Substitutions in a minibinder against a DUF4349 domain-containing protein

The target was a DUF4349 domain-containing protein from Pelotomaculum sp. PtaB.Bin117.

Target sequence: MLSNGINVTSTNLTLAVDDLAGARAKAVKLAYSYGAVMQMFPEEQSGSKKVATIRLTVASEQAAGSITELAGIGALIERKDENKDITSYYNETLIKYHDTQAQINSAGGGEERQRLAALAASYKQQLDDWNAEAGKRVITLRLEDK

Starting binder: QAFVFYFSADSKNAKEQLEKGMRIFEKNKDKMSPSDRQIFLLMLEQLAENGGLKKAFKEFKKKLQ

Backbone model:
Amino acid sequence: MLSNGINVTSTNLTLAVDDLAGARAKAVKLAYSYGAVMQMFPEEQSGSKKVATIRLTVASEQAAGSITELAGIGALIERKDENKDITSYYNETLIKYHDTQAQINSAGGGEERQRLAALAASYKQQLDDWNAEAGKRVITLRLEDK
Amino acid sequence: QAFVFYFSADSKNAKEQLEKGMRIFEKNKDKMSPSDRQIFLLMLEQLAENGGLKKAFKEFKKKLQ
């Protein structure tokens, strides 16, 4: 019976910080200490503020402690918790992956086959990312320079 | 589009993760701000320290100059 879905549980933390570079460095070191899988995003400008985002995936048993330590990097502006059932997105992407593989088998050559291979790799990476995040806590840390 | 690099504290794959990260950095460094380059290099340094690969990382940094 299909009572189980594929779920990603997320915590979004937005902090105001005095020293963005120092705060980013502290977040990286903390993520490393948790054994987190970490995704770094380019620093952005949002209005008059510099913003840096770091996305971490931590084991469920470490979630409460890690959220507490990460929130302590700066002044908490916002915390938002979500749970997403990504089953439909996952299944749709899996179908696209298999369809793309089938197209590779019928491709005439060269550039078209290479394009399709790159597309299949992209779908595979998304599926692998979701598999890694399922049943864990995803923490998105948005650091805003004061 | 976000620049994404995955790593973990699991030292089992530290060499592989460091080599992948170094390739990603070289490919993208000209598109990164100075602050983004600094943070990415900090991430690689952490991997190198835990993997006993500090010499390899030092050589990589020299090559970048």
């Amino acid at each position: 019976m299909l009572s189980n879905g594929i779920n990603v549980t997320s915590t979004n933390l937005t902090l105001a910080v005095d020293d963005l570079a120092g705060a980013r460095a502290k977040a990286v070191k903390l993520a490393y200490s948790y054994g987190a899988v970490m995704q770094m995003f380019p620093e952005e400008q949002s209005g008059s503020k510099k913003v840096a985002t770091i996305r971490l995936t931590v084991a469920s048993e470490q979630a409460a402690g890690s959220i507490t330590e990460l929130a302590g990097i700066g002044a908490l502006i916002e915390r938002k918790d979500e749970n997403k059932d990504i089953t439909s997105y996952y299944n749709e992407t899996l179908i696209k992956y298999h369809d793309t593989q089938a197209q590779i088998n019928s491709a005439g050559g060269g550039e078209e086959r290479q394009r399709l291979a790159a597309l299949a790799a992209s779908y595979k990476q998304q599926l692998d990312d979701w598999n890694a995040e399922a049943g864990k806590r995803v923490i998105t840390l948005r650091l805003e320079d004061k | 589009q976000a620049f994404v690099f995955y790593f973990s504290a699991d030292s089992k794959n530290a060499k592989e993760q460091l080599e992948k990260g170094m390739r990603i950095f070289e490919k993208n460094k000209d598109k990164m701000s100075p602050s983004d380059r600094q943070i990415f290099l900090l991430m690689l340094e952490q991997l190198a320290e835990n993997g006993g690969l500090k010499k390899a990382f030092k050589e990589f940094k020299k090559k970048l100059q």

Every structure and outcome described here was a computed prediction, and nothing was measured.

1. The first mutant, I39->R/N50->Q, was predicted to be strongly deleterious, so the starting binder remained the current lead. In the binder's second helix, I39 had rested against target R24, A25, V28 and M40, while N50 only grazed target Y32. An arginine plausibly suited that largely nonpolar patch poorly, especially beside target R24, but the mutant could not be placed reliably enough to tell.

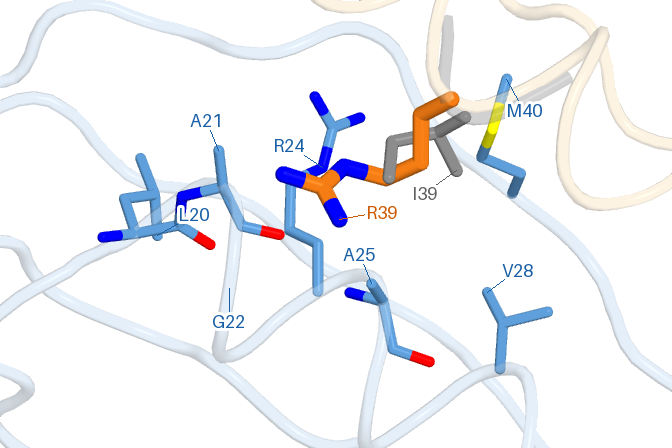
I39->R, overlaid on the earlier pose near target R24, A25, V28 and M40, with the old side chain gray, the new one orange and target residues blue. The close-ups each come from a single predicted structure, whose polar contacts are dashed; the description keeps to bonds found in a majority of the models.

2. With V4->I/Q46->L the modelled interface improved, and this mutant became the current lead. On the binder's strand, position 4 kept its contact with target Q39 and lost target F41. On the helix, L46 lay against target Y32, as the glutamine had. Leucine may have been the better partner for that aromatic ring, although neither substitution was tested alone.

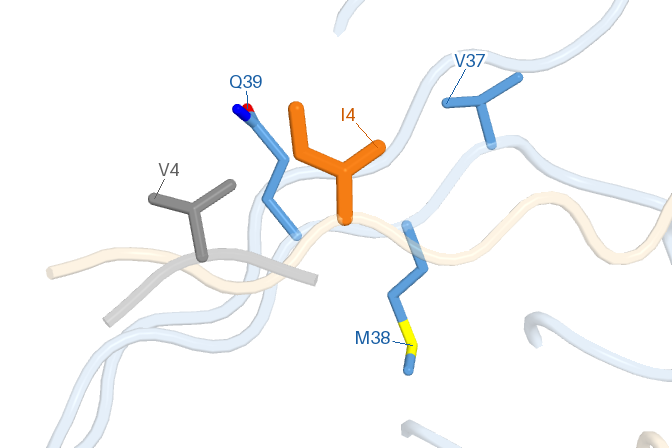
V4->I beside target V37, M38 and Q39, with the earlier binder overlaid on the mutant's pose.

3. A2->Y/D36->N/L42->F underperformed badly in silico and was dropped. Binder D36 had formed a salt bridge with target R24, which the neutral asparagine reduced to a hydrogen bond. Position 42 lost target K29, while position 2 stayed against target F41. Losing the charge pair was a likely cost.

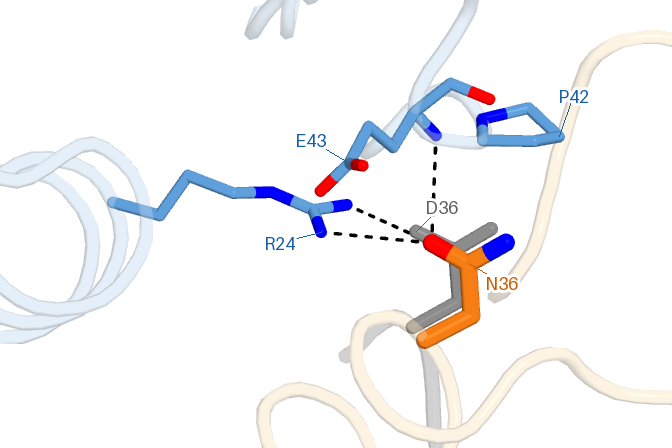
D36->N with target R24, P42 and E43.

4. The predicted effect of I4->M/D36->E/L46->F was strongly negative. Glutamate kept the charge at position 36 yet lost the salt bridge to target R24, suggesting that side-chain length mattered too. M4 scarcely reached target Q39. The larger F46 spread across target V28, K29 and Y32, while binder L42 lost its contact with that lysine.

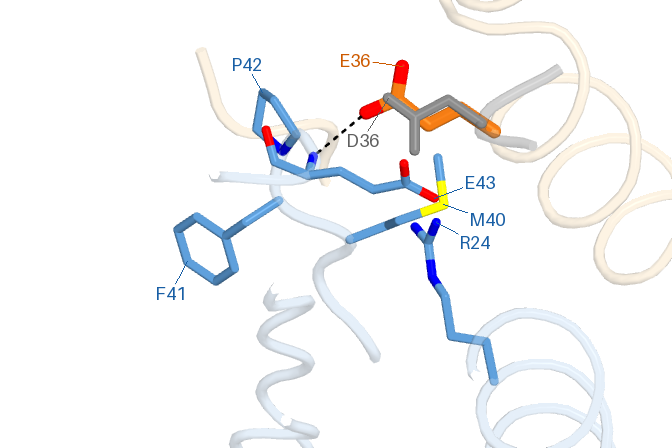
D36->E with target R24 and M40 through E43.

5. A2->S/F3->Y/N50->K was predicted to be beneficial and was carried forward. Serine kept the contact with target F41 and added a hydrogen bond to target Q39, a plausible source of the gain. Y3 preserved the backbone hydrogen bond to target M40, and K50 touched target Y32 more lightly than the asparagine had. Binder D36 also no longer sat close to the like charge of target E43.

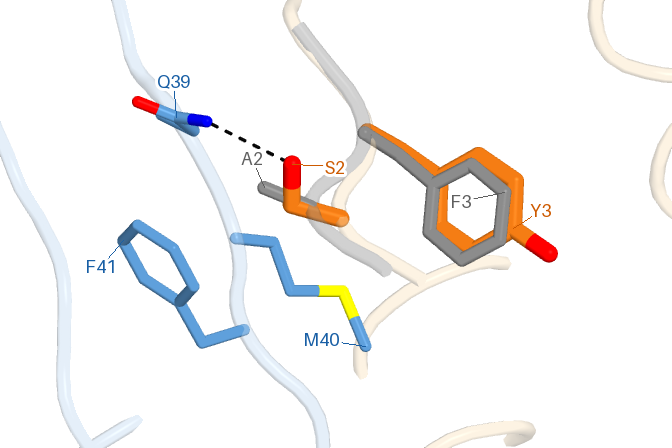
A2->S/F3->Y alongside target Q39, M40 and F41.

6. S2->I/S35->G/I39->L came out neutral in the prediction, and the current lead stood. Position 2 lost its hydrogen bond to target Q39, and position 35 lost those to target R24 and E43, while L39 traded target A25 for V28. A new hydrogen bond from binder S33 to target E43 may have compensated, but neither replaced serine appeared indispensable.

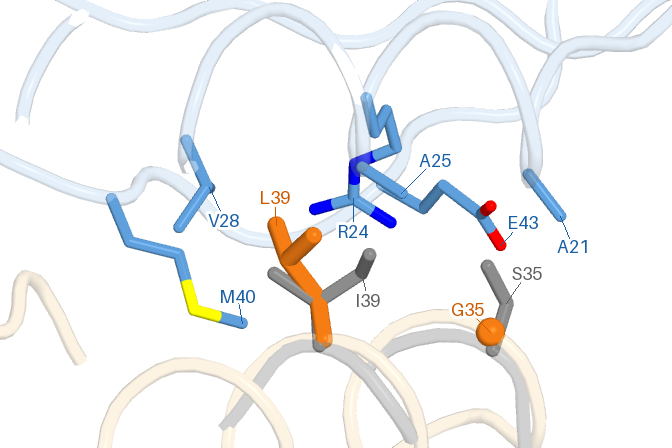
S35->G/I39->L near target R24, A25, V28, M40 and E43.

7. Under I4->T/D36->E/I39->L the modelled interface deteriorated sharply. Glutamate again failed to reproduce the salt bridge to target R24, and binder S35 lost its hydrogen bond to the same arginine. T4 only brushed the target strand. Because L39 still covered its patch, the other two substitutions seemed the likelier causes.

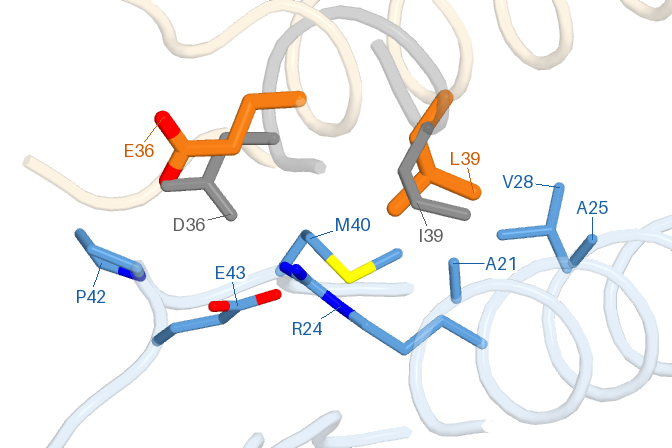
D36->E/I39->L near target R24, V28, M40, P42 and E43.

8. I39->L/K54->Q performed about as well as the current lead in silico and was not kept. Leucine again exchanged target A25 for V28 while holding target R24 and M40, and position 54 made no lasting contact in either form. Position 39 thus seemed to tolerate another aliphatic residue of the same size.

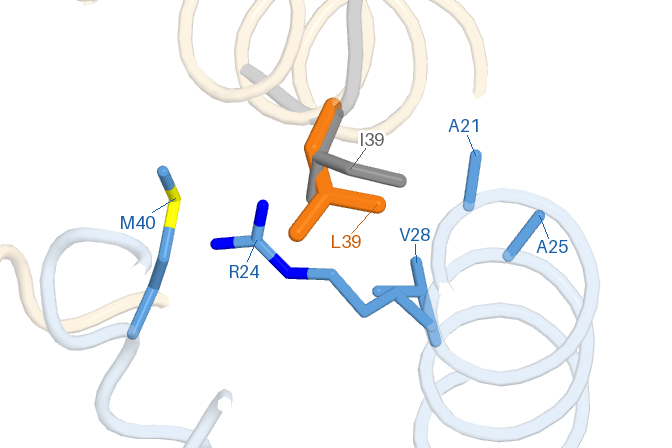
I39->L among target A21, R24, A25, V28 and M40.

9. Q1->W/S2->N/D36->K had a large negative predicted effect. Neither W1 nor K36 settled against the target, and position 2 lost its hydrogen bond to target Q39. Reversing the charge at position 36 removed the salt bridge and probably introduced repulsion from target R24.

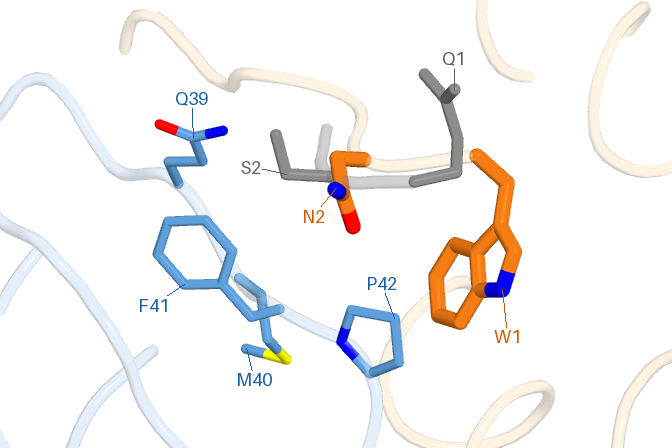
Q1->W/S2->N near target Q39 through P42.

10. F7->S/S8->V/E49->R was predicted to be highly deleterious. In the loop after the binder's strand, F7 had nestled among target A31, Y32, G35 and M38 and made a backbone hydrogen bond to target A36, while S8 touched target G35. None of the new residues held a stable contact. Serine's inability to fill the space of an aromatic ring was the most likely explanation.

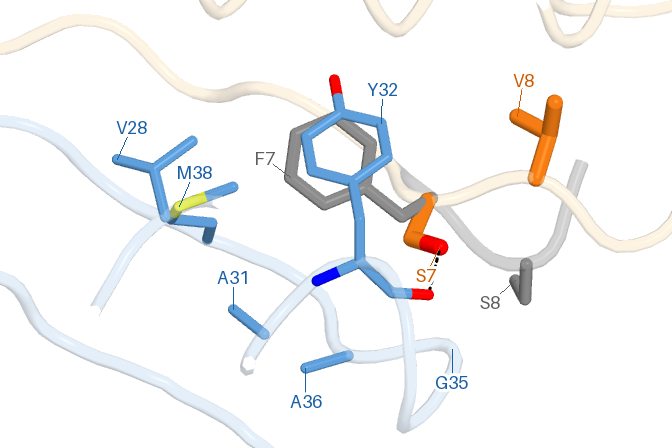
F7->S/S8->V near target A31, Y32, G35, A36 and M38.

11. Y6->H/K12->E/M43->A outperformed the current lead in silico and replaced it. H6 kept the contact with target V37, and position 12 did not engage the target. Binder M43 had leaned on target V28, M38 and M40, contacts that alanine largely gave up, while binder F5 gained packing against target M38. The smaller residue may have let its neighbours settle, but the contacts did not clearly explain the gain.

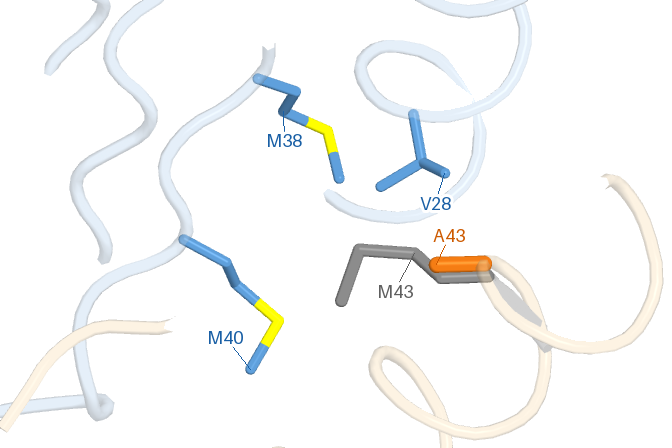
M43->A facing target V28, M38 and M40.

12. For Q1->Y/F5->M/F40->Y the predicted effect was negative. Y1 gained firmer contact with target P42, M5 kept both the backbone bond and the packing with target M38, and Y40 stayed against target M40. Binder S35 lost its hydrogen bond to target R24, but the contacts otherwise offered little explanation.

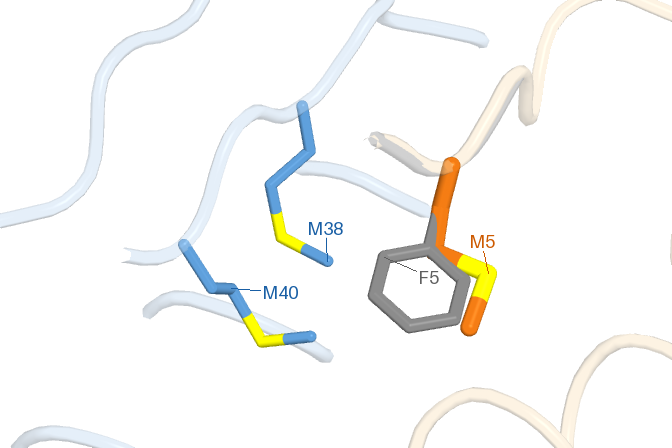
F5->M beside target M38 and M40.

13. Y3->F/I4->V, which restored two starting residues, was predicted to be neutral and was not adopted. Position 3 kept its backbone bond to target M40, which needed no side-chain hydroxyl, and valine still met target Q39. This hinted that the gains in mutants 2 and 5 had come from their other substitutions.

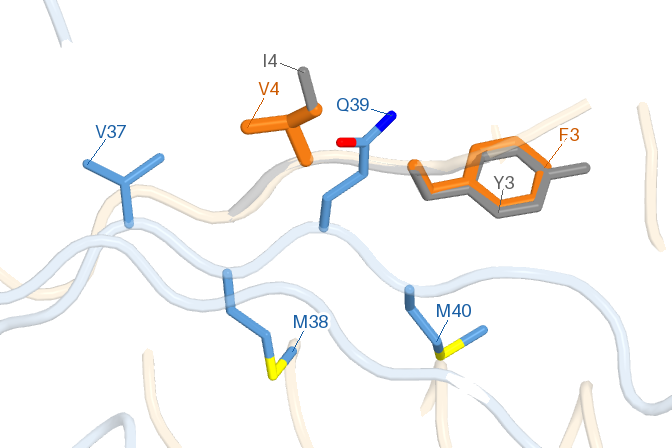
Y3->F/I4->V along target V37 through M40.

14. With S2->K/I39->T/L42->I the modelled interface deteriorated greatly. K2 lost the hydrogen bond to target Q39, T39 lost target A25, and I42 lost target V28 and K29. The binder shifted, so that I4 replaced Y3 as the backbone partner of target M40, and F5 lost its backbone bond to target M38. Thinner nonpolar packing along the helix may have let the strand slip.

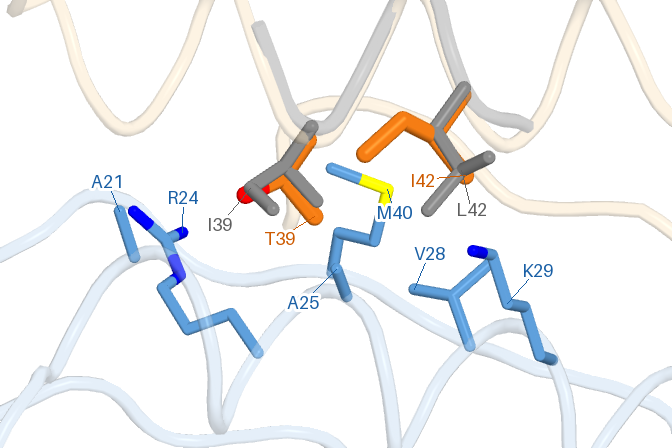
I39->T/L42->I facing target R24, A25, V28, K29 and M40.

15. Q1->M/L46->V underperformed in silico. Position 1 remained marginal and valine still touched target Y32, but the binder moved: I4 paired with the backbone of target M40, and S2 lost target Q39 and F41. The shorter valine might have required a different seating to reach the tyrosine.

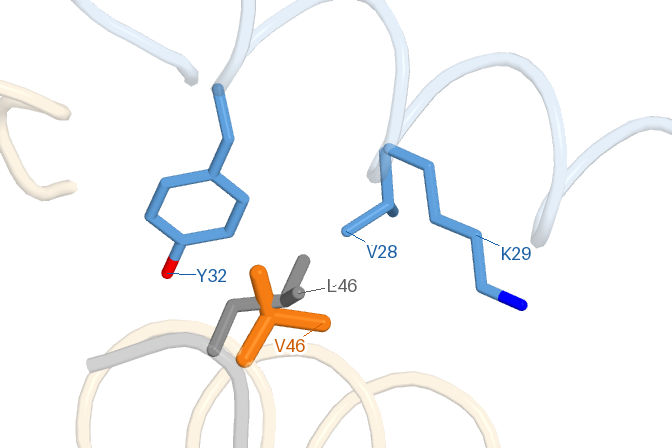
L46->V near target V28, K29 and Y32.

16. I4->W/L46->F was predicted to be severely deleterious. Tryptophan left target Q39 for P42 and formed a backbone bond with target M40, while binder F7 now paired with target M38, marking a shifted strand register. F46 reached beyond target Y32 to V28 and K29. The added bulk apparently gained contacts at the expense of the earlier alignment.

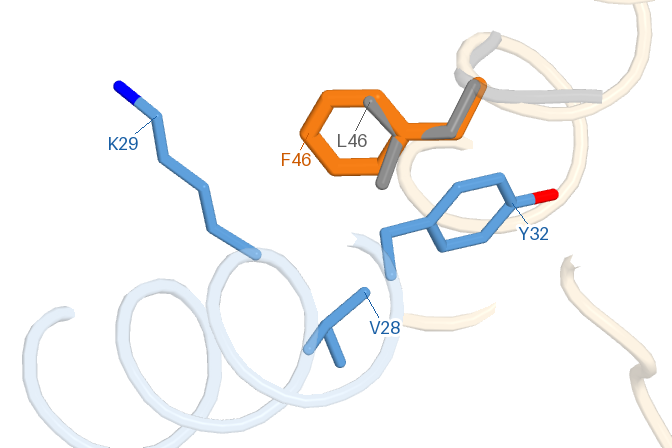
L46->F near target V28, K29 and Y32.

17. F5->Y/L46->F underperformed by a wide margin in silico. Position 5 switched its backbone partner from target M38 to M40, and binder S2 lost target Q39 and F41. F46 again spread over target V28, K29 and Y32. Every mutant carrying it had fared far worse, suggesting that the ring was too large here, although it was never tested alone.

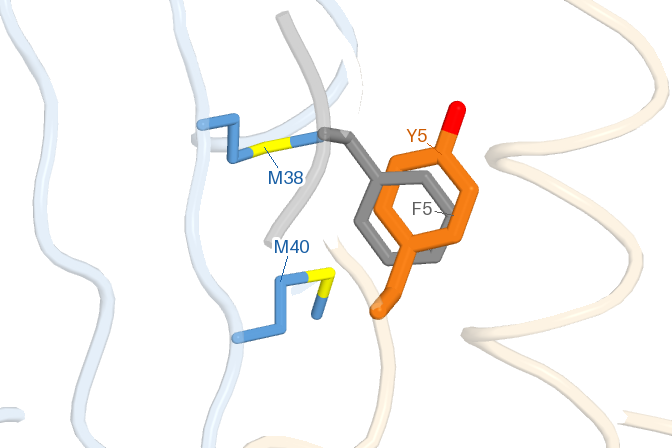
F5->Y beside target M38 and M40, with the earlier binder overlaid on the mutant's pose.

The best design overall was mutant 11, which carried A2->S/F3->Y/V4->I/Y6->H/K12->E/M43->A/Q46->L/N50->K. It far outperformed the starting binder in silico, and its interface was predicted with confidence.

Final binder: QSYIFHFSADSENAKEQLEKGMRIFEKNKDKMSPSDRQIFLLALELLAEKGGLKKAFKEFKKKLQ

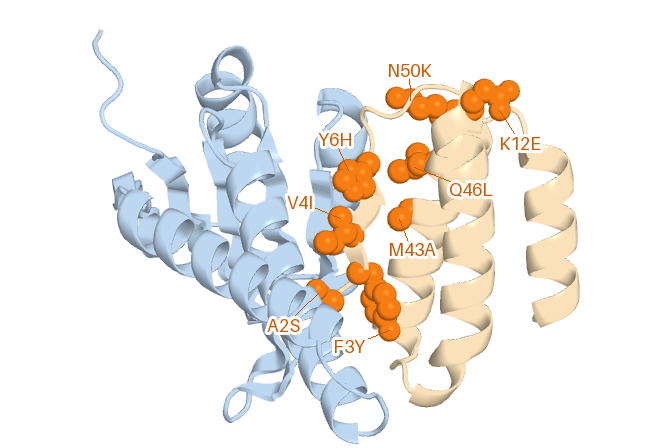
The final complex, with the target pale blue, the binder pale orange and side chains that differ from the start as orange spheres.

The predictions favored a binder that paired a strand with the target's strand and laid a helix across the neighbouring nonpolar surface. In the preferred register, the backbones of binder Y3, F5 and F7 bonded to target M40, M38 and A36, respectively, with the F7 ring tucked beside target Y32. Phenylalanine or tyrosine served at position 3, and valine or isoleucine at 4. Serines at 2 and 35 added hydrogen bonds that appeared replaceable.

On the binder's helix, the predictions favored aspartate at 36 opposite target R24, isoleucine or leucine at 39, leucine at 42, and leucine at 46 against target Y32, with alanine sufficient at 43. Most of these preferences were inferred from combined substitutions. With that caveat, the changes to avoid were neutralizing, lengthening or reversing the charge of D36, removing the F7 ring, placing polar or charged residues at 39, changing the size or branching of L42 or L46, and anything that moved the strand out of register.